Side-chain replacements in a minibinder against FliT

The target is the flagellar protein FliT from Simiduia.

Target sequence: MSLVPHSQLRLVRIRKALEGALAAQEWDRLRQLDVDLMAALDQASDDPNRHPETLLSELAVIVDLYKDLVLSNELHRQTGGI

Starting binder sequence: LKEIREAIRSARESVRSSGNSPGLRYAYRMVFKILVYLVKYSRDRSLRAVIKELLRRLREVVEAAGGGSEELLRLISLLEEEVD

Co-folded model of the target and the binder:
Amino acid sequence: MSLVPHSQLRLVRIRKALEGALAAQEWDRLRQLDVDLMAALDQASDDPNRHPETLLSELAVIVDLYKDLVLSNELHRQTGGI
Amino acid sequence: LKEIREAIRSARESVRSSGNSPGLRYAYRMVFKILVYLVKYSRDRSLRAVIKELLRRLREVVEAAGGGSEELLRLISLLEEEVD
Repeated sequence: MSLVPHSQLRLVRIRKALEGALAAQEWDRLRQLDVDLMAALDQASDDPNRHPETLLSELAVIVDLYKDLVLSNELHRQTGGI
Repeated sequence: LKEIREAIRSARESVRSSGNSPGLRYAYRMVFKILVYLVKYSRDRSLRAVIKELLRRLREVVEAAGGGSEELLRLISLLEEEVD
């Protein structure tokens, strides 16, 4: 764990951004971060230097944030965006 | 392994065709993409515990969305069996 590949660092940065945007209800930013996450997942999946255990642990945190997003689905319905 | 491949195909079609709710579509797409990724690690016993926790959380997302994609739930269950 001393040196995490760039692809995993990107996921960590996205996770932190998701936490902030969700707490602040920044829906436009959440929409963009979802796009960035899809690209980062592809990059991490293809990275031969990945650290699988820490990668999967980071994904678990991201999944839990999406559960919170889904549970706030009333806002999606009201805004029509997410 | 054949069952998992067919479940992936069915789930992909379900996610693509489901959801007039954009927010739910984003969540289902995220779930599907991570599940396909987990297939790569499903036989690695050193990762068993973290994979099981991830699958548990993915199921919670699908259930929070109303459980409307039986194909995703089946894929989750098949991966849970493979890890065990």

All structures and binding outcomes here are computed predictions, not measurements.

Mutant 1. Two binder replacements are made together: leucine 47 to alanine and isoleucine 51 to valine. In the starting design, the initial baseline, Leu47 lies against target Pro52 and Glu53, and Ile51 against target Leu56. The mutant is a much poorer predicted binder. Both shorter side chains only graze Leu56, and binder Leu38 loses hold of it too. Thinner hydrophobic cover over this patch is the likely cause, though the two replacements cannot be judged separately.

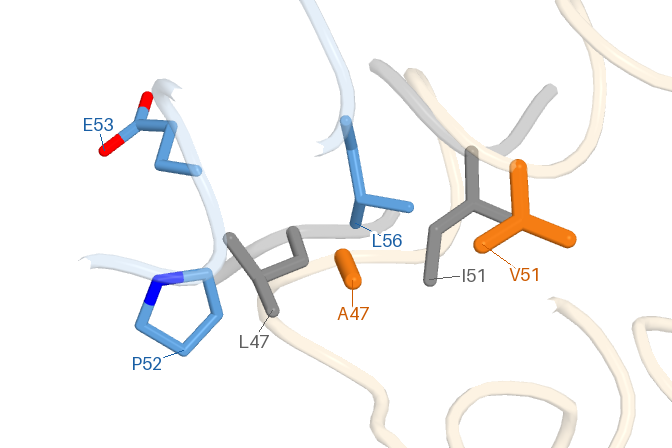
Leucine 47 to alanine and isoleucine 51 to valine beside target Pro52, Glu53 and Leu56, with old side chains gray, new ones orange and target residues blue. The close-ups each come from a single predicted structure, whose polar contacts are dashed; a bond that most other predictions lack is treated as absent in the text.

Mutant 2. The binder changes are leucine 24 to arginine and lysine 33 to serine. Leu24 just brushes target Val70 and Asn73, while Lys33 rests on target Met38 and Leu41 and forms a salt bridge with Asp42. The pair underperforms in silico. Arg24 finds a salt bridge with target Glu74, but Ser33 keeps only Met38, and binder Leu38, Tyr41 and Leu54 come away from target Leu56. The loosened packing may outweigh the new charge pair, but neither replacement can be singled out.

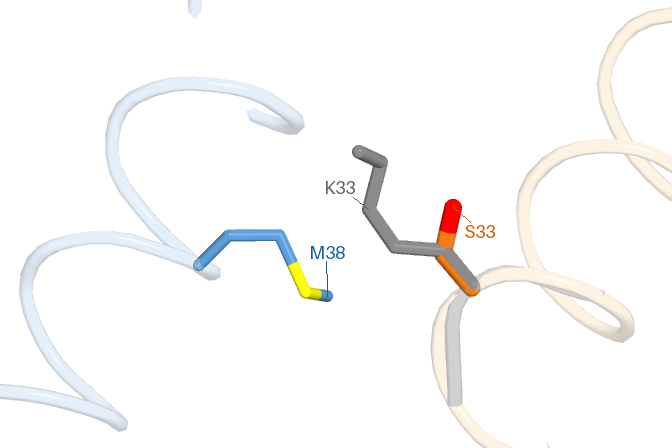
Lysine 33 to serine near target Met38, with the old binder superimposed on the new pose.

Mutant 3. Binder valine 61 to leucine alters a residue on the third helix that touches target Val63 and Lys67. This mutant is predicted to bind better and becomes the baseline. Leu61 keeps both neighbors and also reaches target Tyr66. Nearby, binder Met30 shifts from target Val63 toward Leu37, Leu41 and Ile62. The longer side chain probably fills hydrophobic space that valine leaves open.

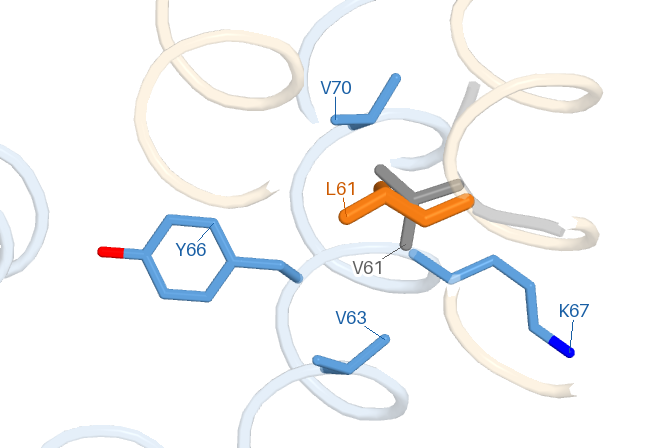
Valine 61 to leucine among target Val63, Tyr66, Lys67 and Val70.

Mutant 4. Next is binder leucine 61 to isoleucine, where the leucine sits against target Val63, Tyr66 and Lys67. The result is a large predicted loss. Ile61 touches the same residues, so its own contacts do not explain the drop. Elsewhere, binder Ile34 leaves target Val63 and binder Val50 leaves target Ser57, although binder Arg57 gains a salt bridge with target Asp64. Branching next to the backbone, which isoleucine shares with the original valine, may suit this site less well than leucine's shape.

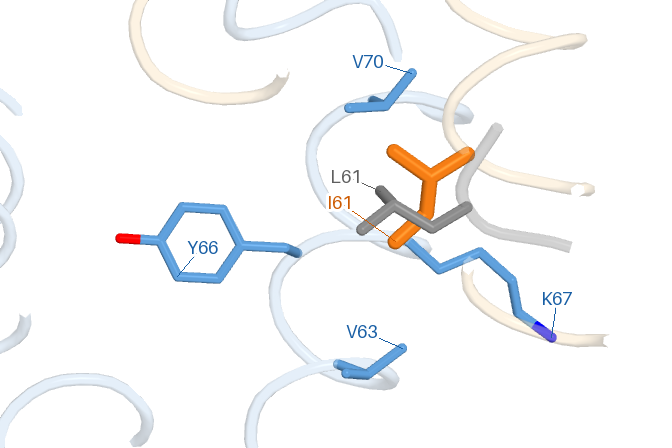
Leucine 61 to isoleucine with target Val63, Tyr66, Lys67 and Val70.

Mutant 5. Binder lysine 2 to arginine changes a residue on the first helix that has no lasting contact with the target. Predicted binding is essentially unchanged, and the Leu61 baseline stays. Arg2 is likewise out of contact. A hydrogen bond appears between the backbone of binder Gly23 and target Asn73, without evident benefit. A charge-preserving swap away from the interface would be expected to matter little.

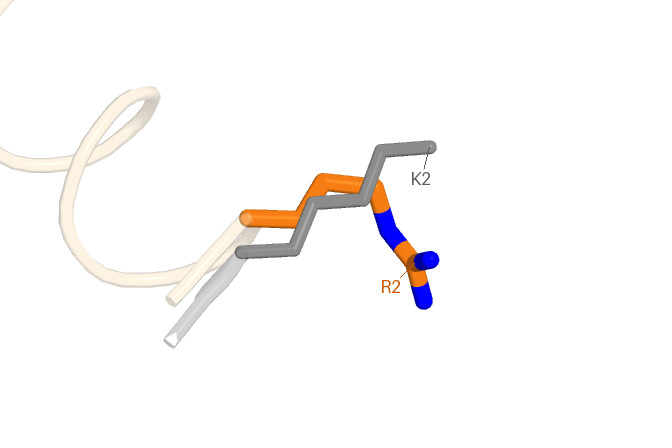
Lysine 2 to arginine, with no target residue near enough to draw.

Mutant 6. This mutant combines binder arginine 29 to tyrosine with alanine 64 to tryptophan. Arg29 forms a salt bridge with target Asp34 and leans on Met38, while Ala64 touches target Leu71. By the model, the mutant is far less likely to bind. Trp64 spreads over target Lys67 and Leu71, but Tyr29 has no steady partner, and binder Met30 and Lys33 both lose target Leu41. Giving up the arginine's contacts is a plausible cause, although the bulky tryptophan could contribute.

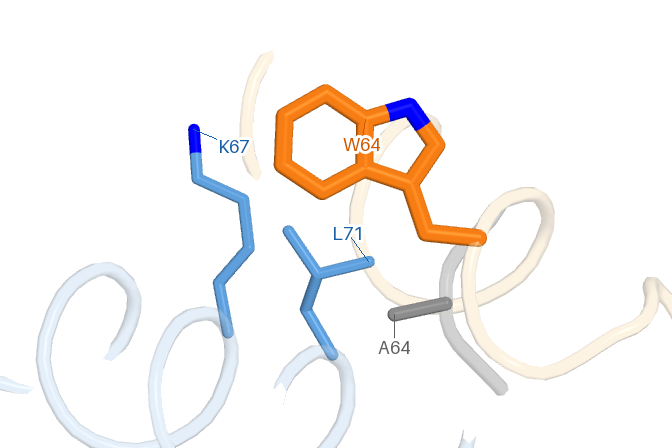
Alanine 64 to tryptophan next to target Lys67 and Leu71.

Mutant 7. The replacement is binder methionine 30 to leucine, on the second helix. Met30 nestles among target Leu37, Leu41, Ile62 and Tyr66. The mutant performs about as well as the baseline in silico and is not kept. Leu30 holds Ile62 and Tyr66 while trading Leu37 and Leu41 for Met38 and Val63. This hydrophobic stretch of the target seems to accept either side chain, each covering a somewhat different part.

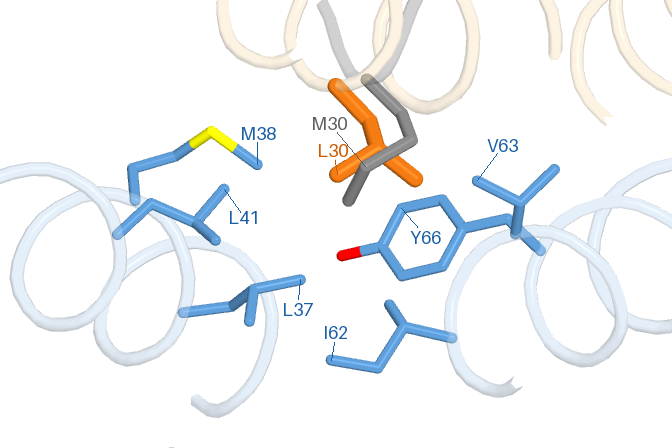
Methionine 30 to leucine amid target Leu37, Met38, Leu41, Ile62, Val63 and Tyr66.

Mutant 8. Binder leucine 61 to lysine changes the side chain lying against target Val63, Tyr66 and Lys67. The mutant is predicted to bind much worse. The model cannot place it on the target with confidence, so there are no new contacts to read. A lysine here would presumably put a positive charge on a largely nonpolar surface, close to the like charge of target Lys67.

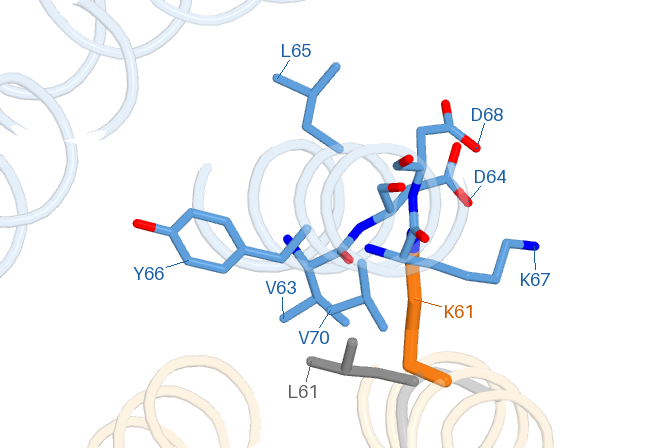
Leucine 61 to lysine, overlaid on the baseline pose, with the surrounding target residues including Val63, Tyr66 and Lys67.

Mutant 9. Binder arginine 29 to tryptophan replaces the residue that pairs with target Asp34 and touches Met38. It underperforms by a wide margin in silico. Trp29 makes no lasting target contact, and binder Ile34 and Tyr37 slip from target Val63 and Leu55, respectively. Like the tyrosine in mutant 6, the aromatic ring fails to take over the arginine's contacts. A flexible, positive side chain seems a better match beside the acidic Asp34, and this replacement could account for the earlier loss without involving position 64.

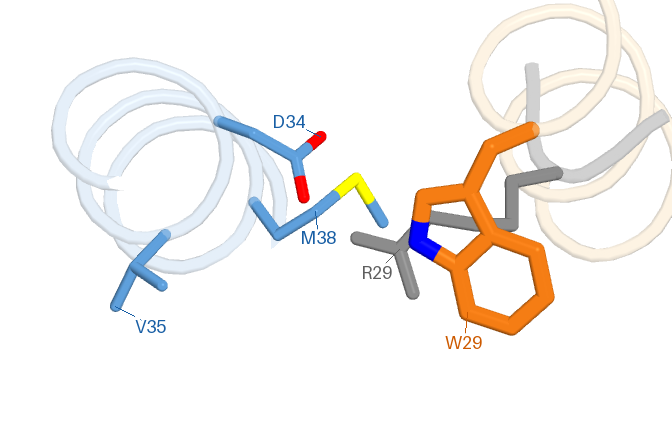
Arginine 29 to tryptophan near target Asp34, Val35 and Met38.

Mutant 10. The binder receives glycine 23 to tryptophan and tyrosine 26 to valine. Gly23 hardly reaches target Val70 and Asn73, and Tyr26 lies on target Asp34 and Leu69. The combination is a better predicted binder, and both replacements enter the baseline. Trp23 settles against target Trp27, Leu30, Arg31, Leu69 and Asn73, while Val26 keeps Asp34. The large ring probably extends the buried surface, and the smaller residue one helical turn away may make room for it. Neither is tested alone, so the credit belongs to the pair.

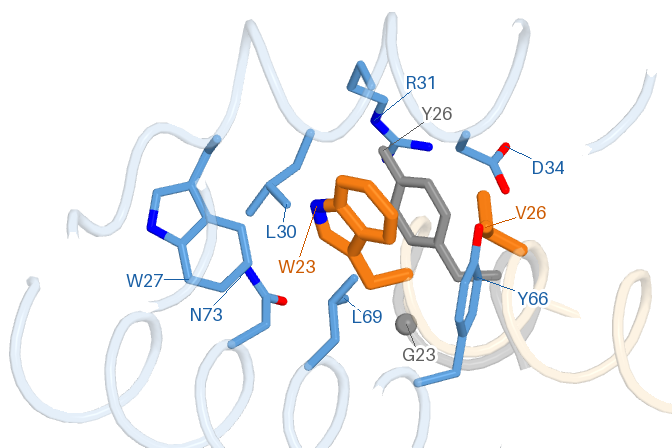
Glycine 23 to tryptophan and tyrosine 26 to valine, with target Trp27, Leu30, Arg31, Asp34, Tyr66, Leu69 and Asn73.

Mutant 11. Binder isoleucine 34 to glutamate changes a residue resting on target Leu59. This mutant is much less likely to bind, by the model, and no reliable bound arrangement emerges. The probable reason is that a carboxylate facing a leucine must give up water without gaining a charged or hydrogen-bonding partner.

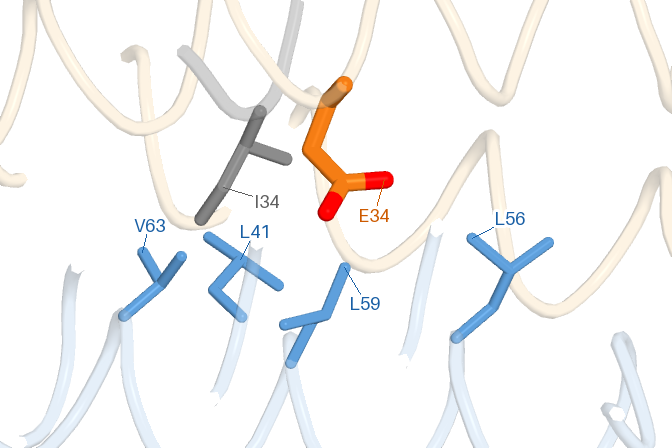
Isoleucine 34 to glutamate, superimposed on the baseline pose, near target Leu41, Leu56, Leu59 and Val63.

Mutant 12. Binder lysine 33 to asparagine replaces the side chain that runs along target Met38 and Leu41 and pairs with Asp42. There is no clear predicted gain or loss, and Lys33 is retained. Asn33 merely skims Met38 and lacks the salt bridge, while binder Val26 picks up target Tyr66. The Asp42 pairing thus looks dispensable, perhaps because water competes for both charges. Losing it is therefore unlikely to be the whole explanation for mutant 2.

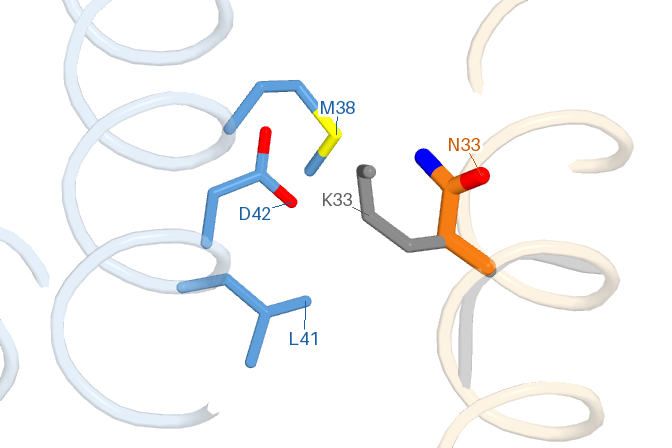
Lysine 33 to asparagine beside target Met38, Leu41 and Asp42.

Mutant 13. The two binder replacements are isoleucine 34 to valine and tyrosine 41 to glutamate. Ile34 contacts target Leu59, while Tyr41 hydrogen-bonds to target Arg50 and covers Pro52 and Leu56. Predicted binding stays about level, and neither is carried forward. Val34 only lightly touches Leu59 and Val63. Glu41 gives up Leu56 but keeps Pro52 and forms a salt bridge with Arg50, which binder Tyr37 now also engages. New polar contacts may offset the lost packing. Unlike the glutamate in mutant 11, this one has an opposite charge within reach.

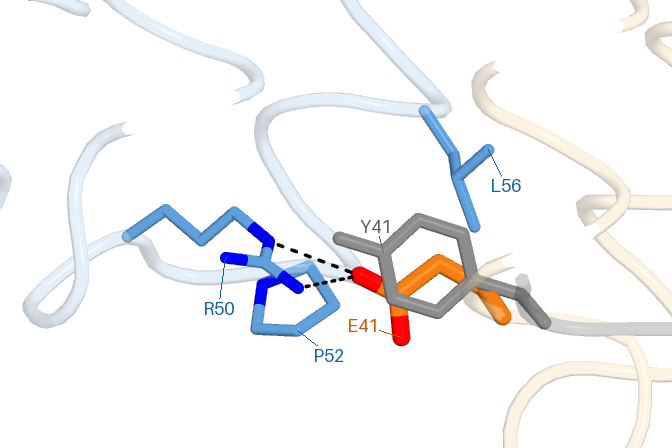
Tyrosine 41 to glutamate with target Arg50, Pro52 and Leu56.

Mutant 14. Binder leucine 54 to valine shortens a side chain that contacts target Leu56, Leu59, Ala60 and Val63. The mutant outperforms the baseline in silico and takes its place. Val54 touches just Leu59 and Ala60, while binder Ile34 regains target Val63. A smaller nonpolar residue may let the helices seat more comfortably, though the contacts alone do not establish why it helps.

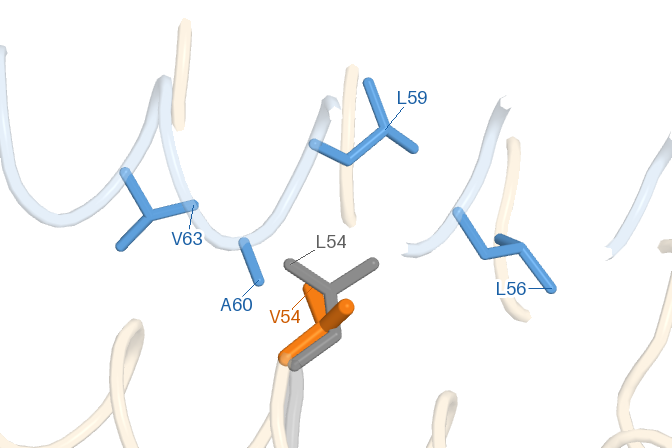
Leucine 54 to valine among target Leu56, Leu59, Ala60 and Val63.

Mutant 15. Binder valine 26 to alanine is paired with methionine 30 to leucine. Val26 touches target Asp34, and Met30 lies among target Leu37, Met38, Leu41, Ile62 and Tyr66. The mutant is a comparable predicted binder, so the baseline stands. Ala26 grazes Asp34 and Tyr66, Leu30 keeps Met38, Ile62 and Tyr66, and binder Trp23 now reaches Asp34. As in mutant 7, leucine seems adequate at position 30, and the tryptophan may make up for the smaller residue at 26.

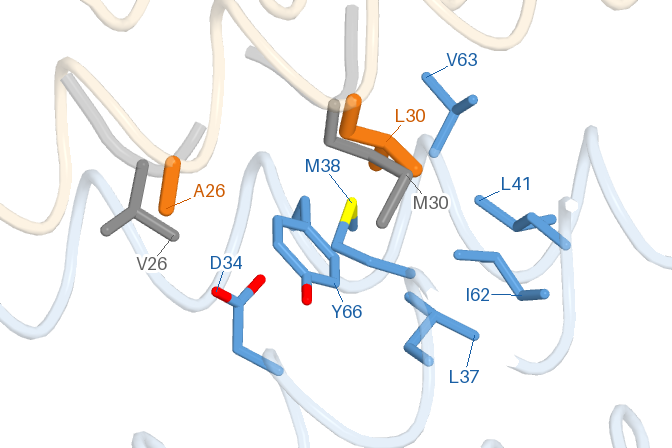
Valine 26 to alanine and methionine 30 to leucine, with target Asp34, Leu37, Met38, Leu41, Ile62, Val63 and Tyr66.

Mutant 16. Binder valine 54 to glutamine changes the residue set against target Leu59 and Ala60. A large predicted loss follows. Gln54 still touches Ala60 and hydrogen-bonds to the target backbone at Leu56 and Ala60, but it leaves Leu59. Binder Arg57 loses its own hydrogen bond to the Ala60 backbone, and binder Leu47 and Val50 lift off target Pro52 and Ser57, respectively. The new bonds probably do not repay the cost of burying an amide where leucine and valine both serve.

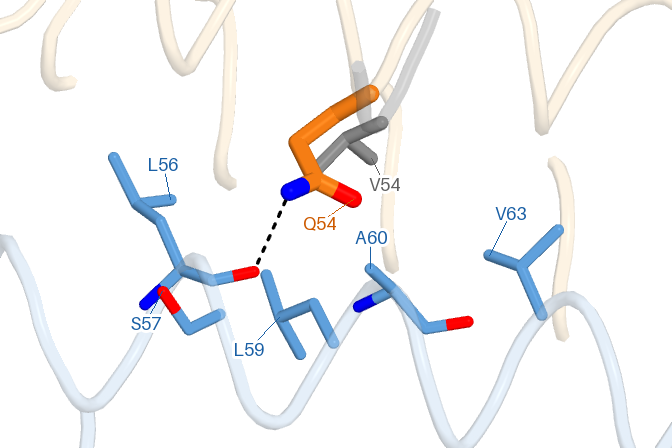
Valine 54 to glutamine near target Leu56, Ser57, Leu59, Ala60 and Val63.

Mutant 17. Binder leucine 24 to asparagine alters a residue in only glancing contact with target Val70. The model finds it about as likely to bind as the baseline, and it is not adopted. Asn24 is just as loosely engaged with Val70, and binder Val26 moves from target Asp34 to Tyr66. Position 24 appears too peripheral for the leucine to contribute much.

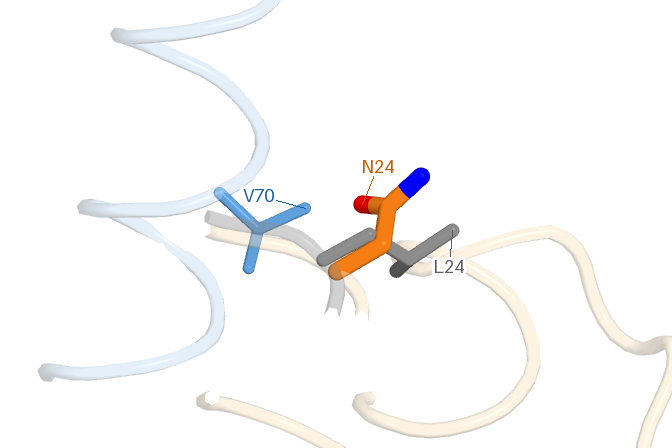
Leucine 24 to asparagine beside target Val70.

The best design overall is mutant 14, which carries glycine 23 to tryptophan, tyrosine 26 to valine, leucine 54 to valine and valine 61 to leucine. It is a far better predicted binder than the starting design, and its interface is modelled with confidence.

Final binder sequence: LKEIREAIRSARESVRSSGNSPWLRVAYRMVFKILVYLVKYSRDRSLRAVIKEVLRRLRELVEAAGGGSEELLRLISLLEEEVD

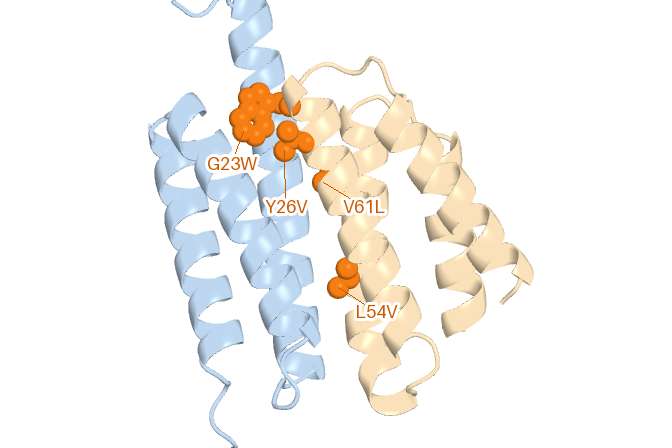
The final complex, with the target pale blue, the binder pale orange and the side chains that differ from the start as orange spheres.

For this target, the predictions favor well-fitted nonpolar side chains along the binder's second and third helices. Binder position 61 does best with leucine against target Val63, Tyr66 and Lys67, and position 54 with a compact valine against target Leu59 and Ala60. Position 34 favors a nonpolar residue facing target Leu59, and position 30 accepts methionine or leucine near target Ile62 and Tyr66. Binder Leu47 and Ile51 are best kept large over target Leu56. Tryptophan at binder position 23, together with a small residue at 26, extends the interface toward target Trp27, Leu30 and Leu69.

Among the charged residues, the predictions favor keeping binder Arg29 near target Asp34 and Met38, although the final model shows only its packing against Met38. There is more freedom at binder positions 2, 24 and 33, and glutamate at 41 is tolerated alongside valine at 34. The binder changes to avoid, by the model, are charged or polar residues in the hydrophobic center (Glu34, Gln54, Lys61), isoleucine at 61, aromatic rings at 29, and shrinking 47 and 51 together.